Designing a nanobody against IrtA

The target was IrtA from Actinomyces, an ATP-binding/permease protein involved in iron import. The sequence used may cover just one domain: MGRGFQGAVLKMLRAPEHELAIIKAREAPPYTELTVQCPSLLGPGTNLPPTSWVRMWIPEGGREHQRAYTLTCLDREAATAQILVLHHDPAGPASRWALRAEPGSSVSVQLLGGTSYRTPADGDRMLLVGDLASAPAIAEAVEAAPPGCTVEVVMLAHADDWLPRASRPHRMSLVDPEAAEAVVLEEVDGAIGATARGGAPDWTWVALEMRLNRAVRRHLVSSGLERRSIQHQAYWVRGRAMGTTSSASSPR

The site in question spanned helices, strands and the loops beside them. The binder was a 123-residue nanobody, which began as: EVQLVESGGGLVQPGGSLRLSCAASGFDFAASNMSWVRQAPGKGLEWVATIIAIEGDADYVDSVQGRFTISRDNAKKSLYLQMNSLRAEDTAVYYCARSDDDDDDVEERFKKRGQGTLVTVSS

The two are predicted to dock like this:
Amino acid sequence: MGRGFQGAVLKMLRAPEHELAIIKAREAPPYTELTVQCPSLLGPGTNLPPTSWVRMWIPEGGREHQRAYTLTCLDREAATAQILVLHHDPAGPASRWALRAEPGSSVSVQLLGGTSYRTPADGDRMLLVGDLASAPAIAEAVEAAPPGCTVEVVMLAHADDWLPRASRPHRMSLVDPEAAEAVVLEEVDGAIGATARGGAPDWTWVALEMRLNRAVRRHLVSSGLERRSIQHQAYWVRGRAMGTTSSASSPR
Amino acid sequence: EVQLVESGGGLVQPGGSLRLSCAASGFDFAASNMSWVRQAPGKGLEWVATIIAIEGDADYVDSVQGRFTISRDNAKKSLYLQMNSLRAEDTAVYYCARSDDDDDDVEERFKKRGQGTLVTVSS
């Protein structure tokens, strides 16, 4: 064997895999809500800041597909969390897997850690911009905000979509997911104006489709926000022409 | 230390195909958004494609949409660009980059990139 001690050390430095046990699956359209348990990952010893996410390895057709999902509703004593799997048309491997998930089954994950999220200071004026893919992370971020913060959310969702809810006070404005970029930017300006008595937002997070994510971030910078105050994470990439959505692209 | 090593370039006729590879090390590849960028002789840097870490979705510059496919193999820490229906205007040095920044200036967005691999599309 040609790897010796150095090979063993390098292997030990790889991100560990965990098995999430499915203890409950519930329909919450447009999501499937999975309650999962994993003492090694979700127990009290692991650092899991708000918006923490895992790489999930989904077997289908003799291959493993990877998808990242947000850990929500952590219970560190029970070592449980929830994962919201967004469904779309046409369904991808993760969507199909989640619809068949039953208590007693499991799935392999690796902790990816936090996103670009950084903890807001108490009293920060927060602006979050998201959609159905990022809504679980936005709910976690809002729930974790210090009590003195003001929270404005611009959410790309239909009025009848179920959304995960933070329990603390916040204002949410809905924008049609199919709205033109200019309409989204106008709604973002409206949300900035809602905080204008105290000035521009101190803390901003943009968690959208890749091209729109870039457009909103550029708009915020051109509006005078400092780049350091703007966190961003692309959550998916819209398909080109004919309305194709590619949020469920398989790795390969 | 971040390392990105491109390979697979060469001389090809118009209408031909090439597949570029990039070997990555020194960072968590699977958690990173990854891009291909190119620089034609005497020109500035042009973004070509990006594949995001979450869900593996990709986007492309209009001039290559439908002809190029970006993909990744996280187990091998490798990024790929399949280039089909190649045209003379695709002649460039192609670079692999980690996509850490949304700066409007493409040079600053992709400042940390590999040494590149030359693709020449010529009769």

No affinities were measured for these designs; the structures and outcomes are all predictions. Residues are numbered sequentially along each chain, not by an antibody scheme. Each design added mutations to the best nanobody so far, called the template. The starting template could not be placed on IrtA with confidence.

The Ala31Asp and Ile54Trp variant was predicted to bind worse and was dropped. It put a negative charge in the first binding loop, CDR1, and a bulky ring in the second, CDR2. Neither it nor the template had a reliable placement, so no contacts could explain the loss.

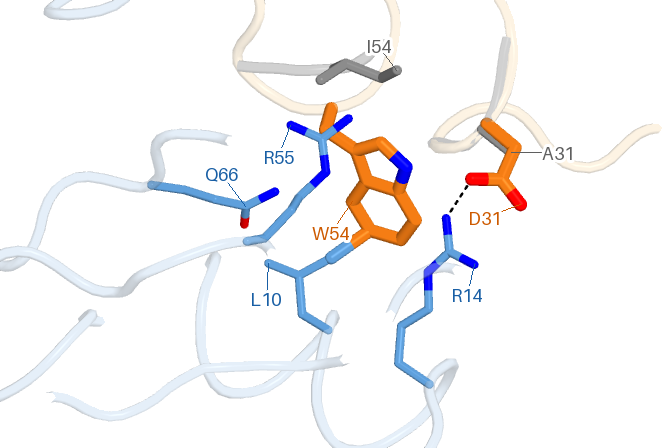
Ile54Trp and Ala31Asp near target Leu10, Arg14, Arg55 and Gln66, with the old binder laid onto the new pose, old side chains gray, new ones orange and target residues blue. Only one of the repeated predictions is pictured each time, with dashes for its possible hydrogen bonds; some don't hold up in repeat predictions, and the text doesn't count them.

When Asn33Leu and Ile52Tyr were applied, predicted binding went down. A polar CDR1 amide became a hydrophobic side chain, and a branched CDR2 residue became a larger aromatic one. The nanobody's position remained uncertain.

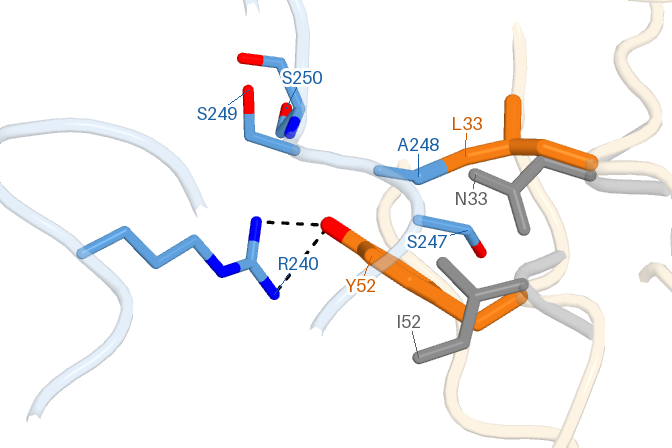
Ile52Tyr and Asn33Leu near target Arg240 and Ser247 to Ser250, with the old binder overlaid on the new pose.

The combination of Ala31Lys, Asn33Ser and Asp59Tyr seemed to hurt modelled binding. Adding a lysine to CDR1 and removing an aspartate from CDR2 made the binder more positive, but gave no dependable interface to inspect.

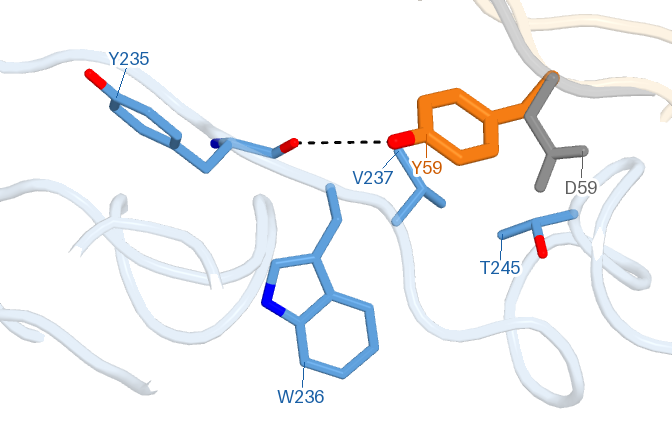
Asp59Tyr near target Tyr235, Trp236 and Val237, with the old binder overlaid on the new pose.

As for Ile52Phe, Asp102Gln and Asp104Trp, predicted binding suffered. This design put an aromatic ring in CDR2 and removed two charges from a run of aspartates in the third loop, CDR3. It too lacked a clear binding position.

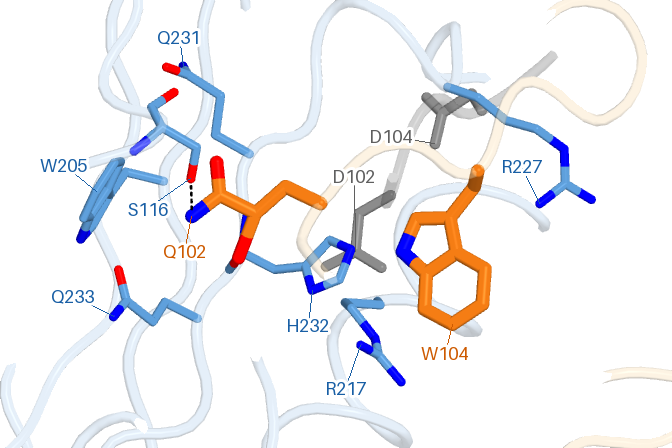
Asp102Gln and Asp104Trp near target Trp205, Arg217, Arg227 and His232, with the old binder overlaid on the new pose.

With Ile52Tyr, Glu55Met and Ala58Leu, the nanobody was expected to bind less tightly. CDR2 gained bulk and lost a negative charge, yet the extra hydrophobic surface did not settle it onto the target.

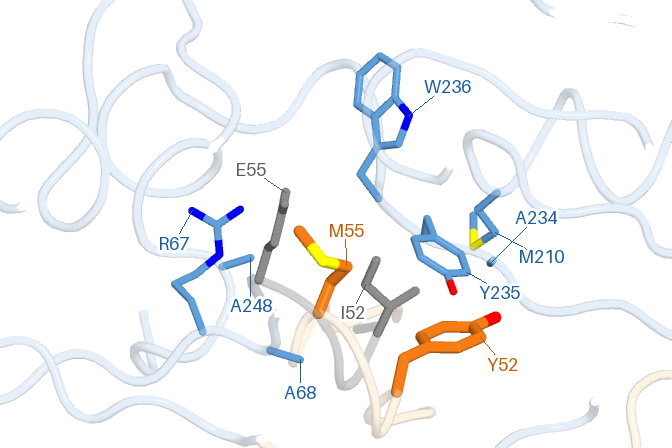
Glu55Met and Ile52Tyr near target Arg67, Met210, Tyr235 and Trp236.

The Ile54Thr and Asp59Ser variant was set aside as a weaker predicted binder. Both mutations placed small hydroxyl side chains in CDR2. The modelled complex was too uncertain to say which mattered.

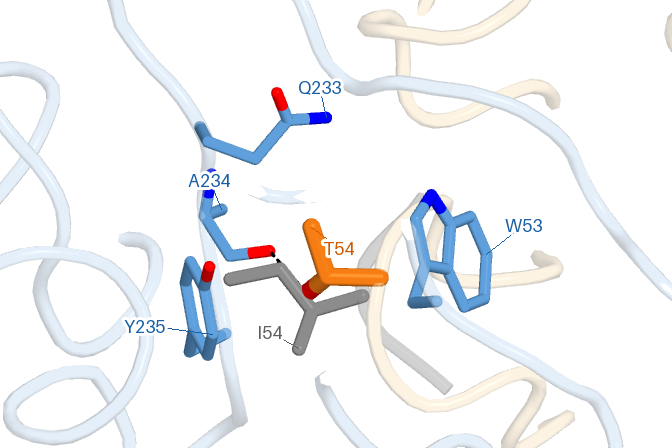
Ile54Thr near target Trp53, Gln233 and Tyr235, with the old binder overlaid on the new pose.

Once Ile54Met, Asp59Glu and Asp102Asn were introduced, computed binding fell. These were modest changes: a more flexible hydrophobic residue and a longer acid in CDR2, and an amide for an acid in CDR3. No trustworthy contacts emerged, and the starting sequence remained the template.

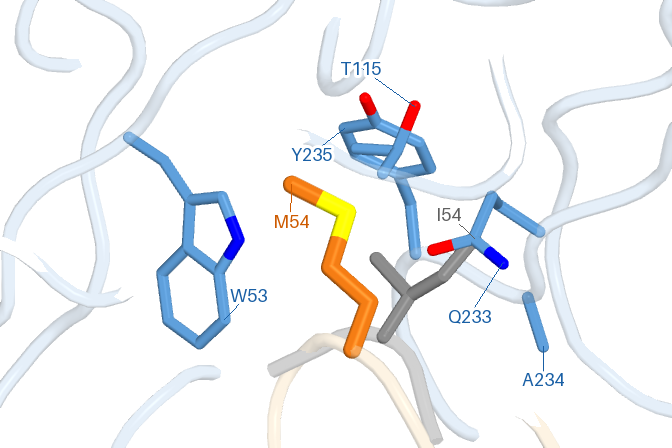
Ile54Met near target Trp53, Thr115, Gln233 and Tyr235, with the old binder overlaid on the new pose.

The pairing of Glu55Ile and Asp103Tyr helped predicted binding greatly, and the nanobody now took up a defined position. In CDR2, Ile55 rested against target Arg67, while in CDR3, Tyr103 lay against target Arg227. Arginine offers a hydrocarbon stem and a flat head as well as a charge, which may explain why uncharged partners suited these spots. Neither mutation could be credited alone, and both entered the template.

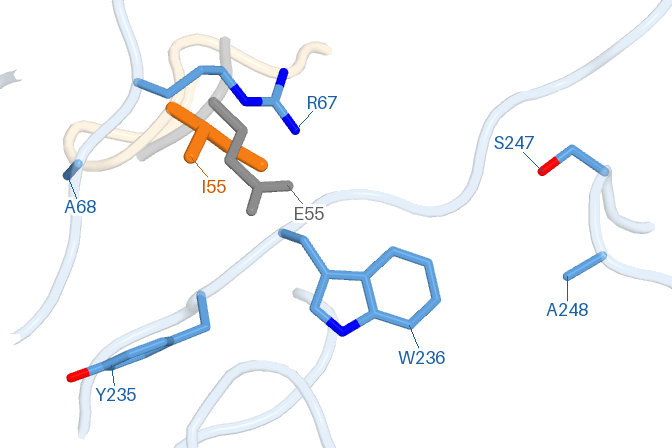
Glu55Ile near target Arg67, Ala68, Tyr235 and Trp236.

In the case of Ile55Leu and Asp59Gly, predicted binding suffered badly, and the defined placement vanished. In the template, Ile55 had touched target Arg67, while Asp59 had sat against target Met210 and Val237 and formed salt bridges with Arg211 and Arg240. Glycine has no side chain to do either job, a plausible cause of the loss, though leucine's different shape may have contributed.

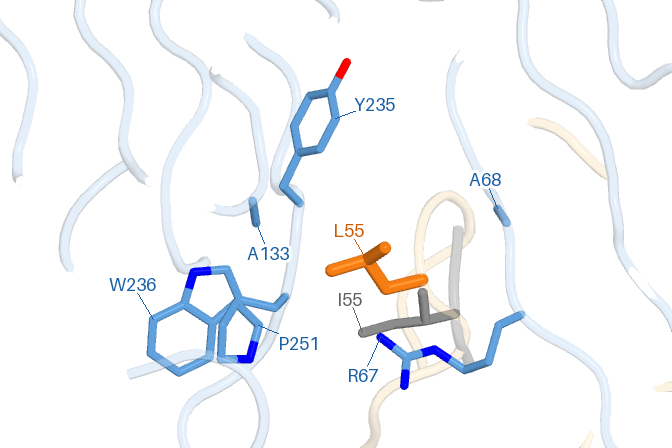
Ile55Leu near target Arg67, Ala68, Tyr235 and Trp236.

With Ile52Thr and Asp104Arg, the nanobody was predicted to bind far less tightly and could no longer be placed reliably. Its Ile52 had nestled against target Met210 and the stretch from Ala234 to Val237, a largely hydrophobic patch probably ill suited to the smaller, polar threonine. Its Asp104 had formed salt bridges with target Arg214 and Arg218, which would be expected to repel an arginine.

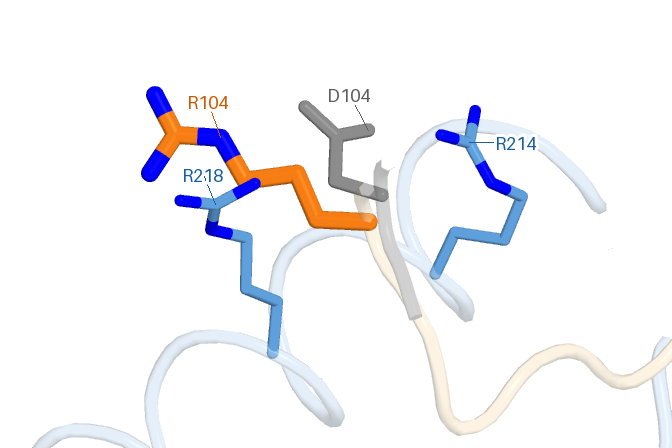
Asp104Arg near target Arg214 and Arg218, with the variant laid onto the earlier design's pose.

The Ile54Trp, Tyr103Met and Asp104Trp variant bound worse in the prediction and was discarded. The nanobody shifted, and its residue 54 kept target Trp53 but traded Gln233 and Tyr235 for Leu112 and Gly114, hydrogen bonding to the glycine's backbone. Binder Met103 only grazed target Arg214 and Arg227, while Trp104 still touched target Arg218 but gave up both salt bridges. Binder Arg109 also stopped leaning on target Arg214. The new CDR2 contacts apparently did not repay the losses.

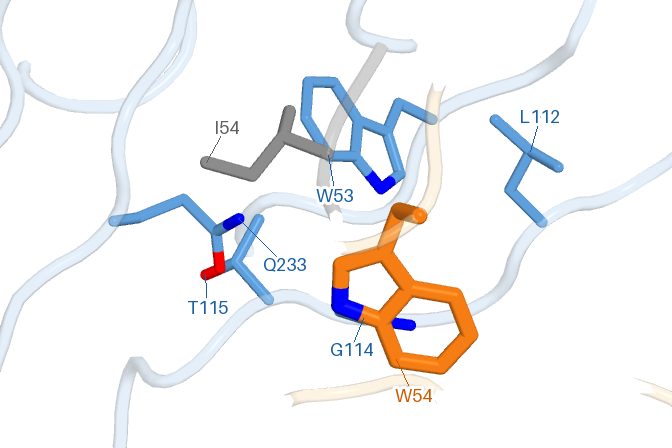
Ile54Trp near target Trp53, Leu112 and Gly114, with the old binder overlaid on the new pose.

When Ile54Leu and Asp102Tyr were applied, predicted binding dropped steeply, leaving no clear interface. Binder Ile54 had fitted against target Trp53, Gln233 and Tyr235, and binder Asp102 had formed a salt bridge with target Arg217 while touching Arg227. Altered branching at the first position, or lost charge and added bulk at the second, could have been responsible.

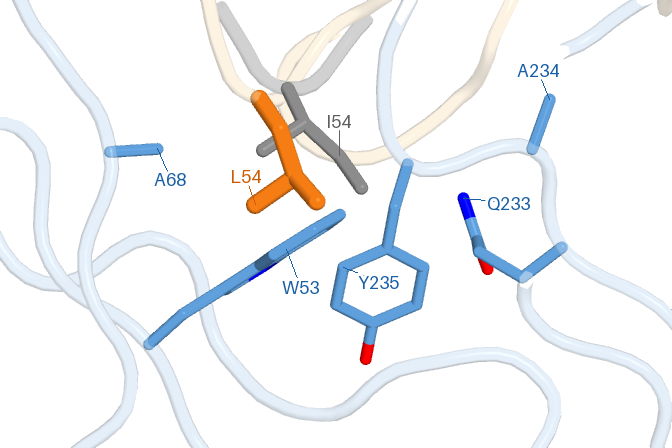
Ile54Leu near target Trp53, Ala68, Gln233 and Tyr235.

Together, Ile52Leu and Ile55Asn gave modelled binding a large boost and were carried into the template. Binder Leu52 kept isoleucine's partners except target Tyr235. Where Ile55 had simply rested on target Arg67, Asn55 hydrogen bonded to it through its own backbone and also bonded to the backbone of target Tyr235.

The nanobody shifted as well. Its Ile54 left target Gln233 and gained a backbone-to-backbone hydrogen bond with target Ala68. Its Asp102 exchanged the salt bridge for hydrogen bonds from its backbone to target Arg217 and Arg227, and its Asp101 no longer rested on target Arg214. The added hydrogen bonds may have outweighed what was lost.

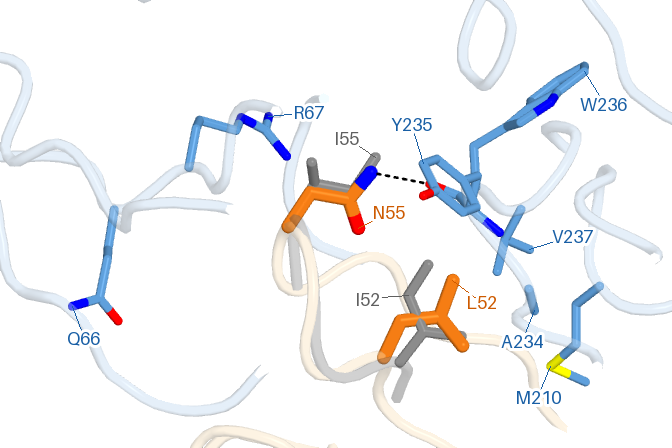
Ile52Leu and Ile55Asn near target Arg67, Met210 and Ala234 to Val237.

As for Ala31Gln, Arg109Glu and Phe110Trp, predicted binding suffered heavily. Binder residue 31 moved from target Gly113 to Leu112 and gained hydrogen bonds with Gly114 and Gln233. In CDR3, Arg109 had lain against target Arg214 despite their like charges, whereas Glu109 merely brushed target Arg227. Residue 110 made no lasting contact in either form.

In the shifted complex, binder Asn33 and Trp47 gained contacts with target Ala234 and Met210, respectively. However, binder Asn55 and Asp57 lost their hydrogen bonds to the target backbone at Tyr235 and Val237, and binder Gln65 left target Arg240. Disturbing CDR2 may have cost more than removing a repulsion could return.

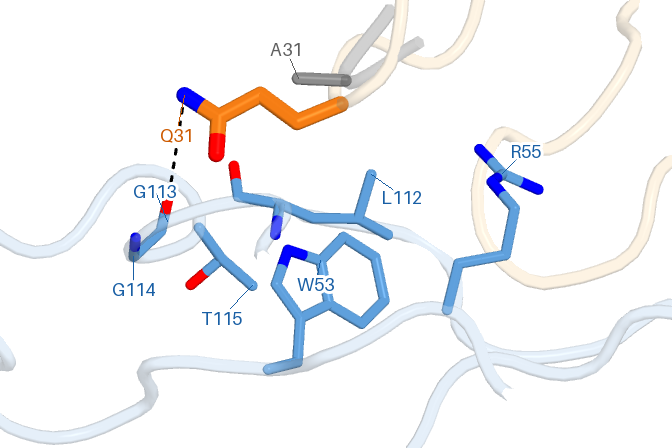
Ala31Gln near target Leu112, Gly113 and Gly114.

With Leu52Ile, Ser99Asp and Asp101Ser, the nanobody was predicted to bind more tightly, and all three were kept. The restored Ile52 regained target Tyr235. In CDR3, Ser101 retained the hydrogen bond from its backbone to target Arg217 and added one to target His232, a good match for a small hydroxyl group. Residue 99 had no consistent target contact before or after. The gains seemed to outweigh losing binder Ile54's bond to target Ala68 and binder Gln65's contact with target Arg240.

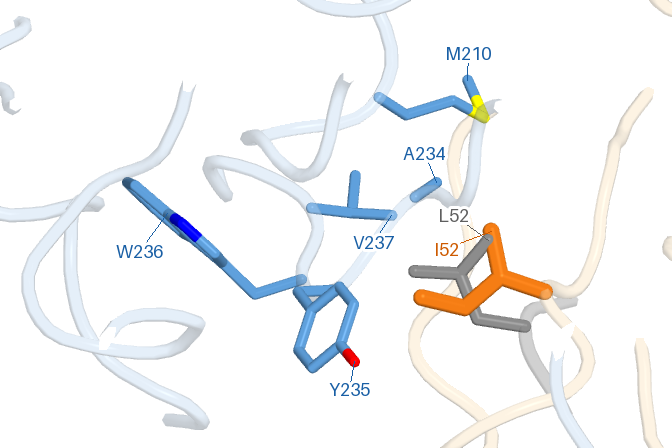
Leu52Ile near target Met210 and Ala234 to Val237.

That design was the best overall, with a confidently modelled interface and far better predicted binding than the start. It carried Glu55Asn, Ser99Asp, Asp101Ser and Asp103Tyr: EVQLVESGGGLVQPGGSLRLSCAASGFDFAASNMSWVRQAPGKGLEWVATIIAINGDADYVDSVQGRFTISRDNAKKSLYLQMNSLRAEDTAVYYCARDDSDYDDVEERFKKRGQGTLVTVSS

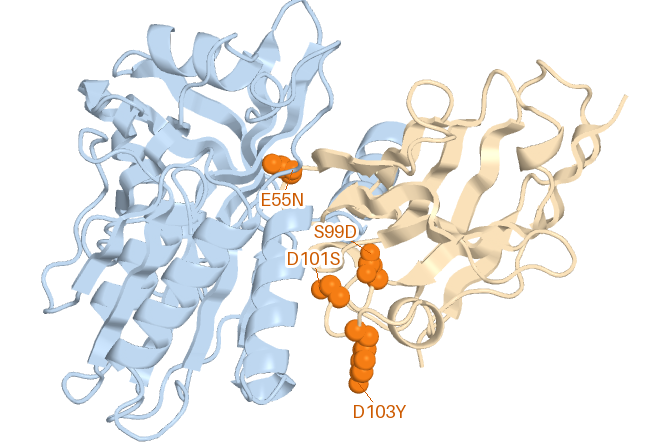
The whole final complex, with the target pale blue, the binder pale orange and side chains that differ from the start as orange spheres.

For this target, the predictions favored an interface carried by CDR2 and CDR3. In CDR2, that meant isoleucine or leucine at 52 against the target patch around Met210 and Trp236, and isoleucine at 54 against target Trp53 and Tyr235. Beside them, the short polar Asn55 and Asp57 bonded to the target's backbone. In CDR3, the favored design used serine at 101 to reach target His232 and tyrosine at 103 to cover target Arg227.

The predictions also favored aspartates facing the target's arginines: binder Asp57 with Arg67, Asp59 with Arg211, framework Asp62 with Arg240, and Asp104 with Arg214, Arg217 and Arg218, with binder Asp102 adding hydrogen bonds nearby. They argued against replacing the aspartates at 59, 102 or 104, changing Ala31 or Ile54, or putting an aromatic or small polar residue at 52. Because the mutations always came in groups, those cautions apply most firmly to the combinations tried.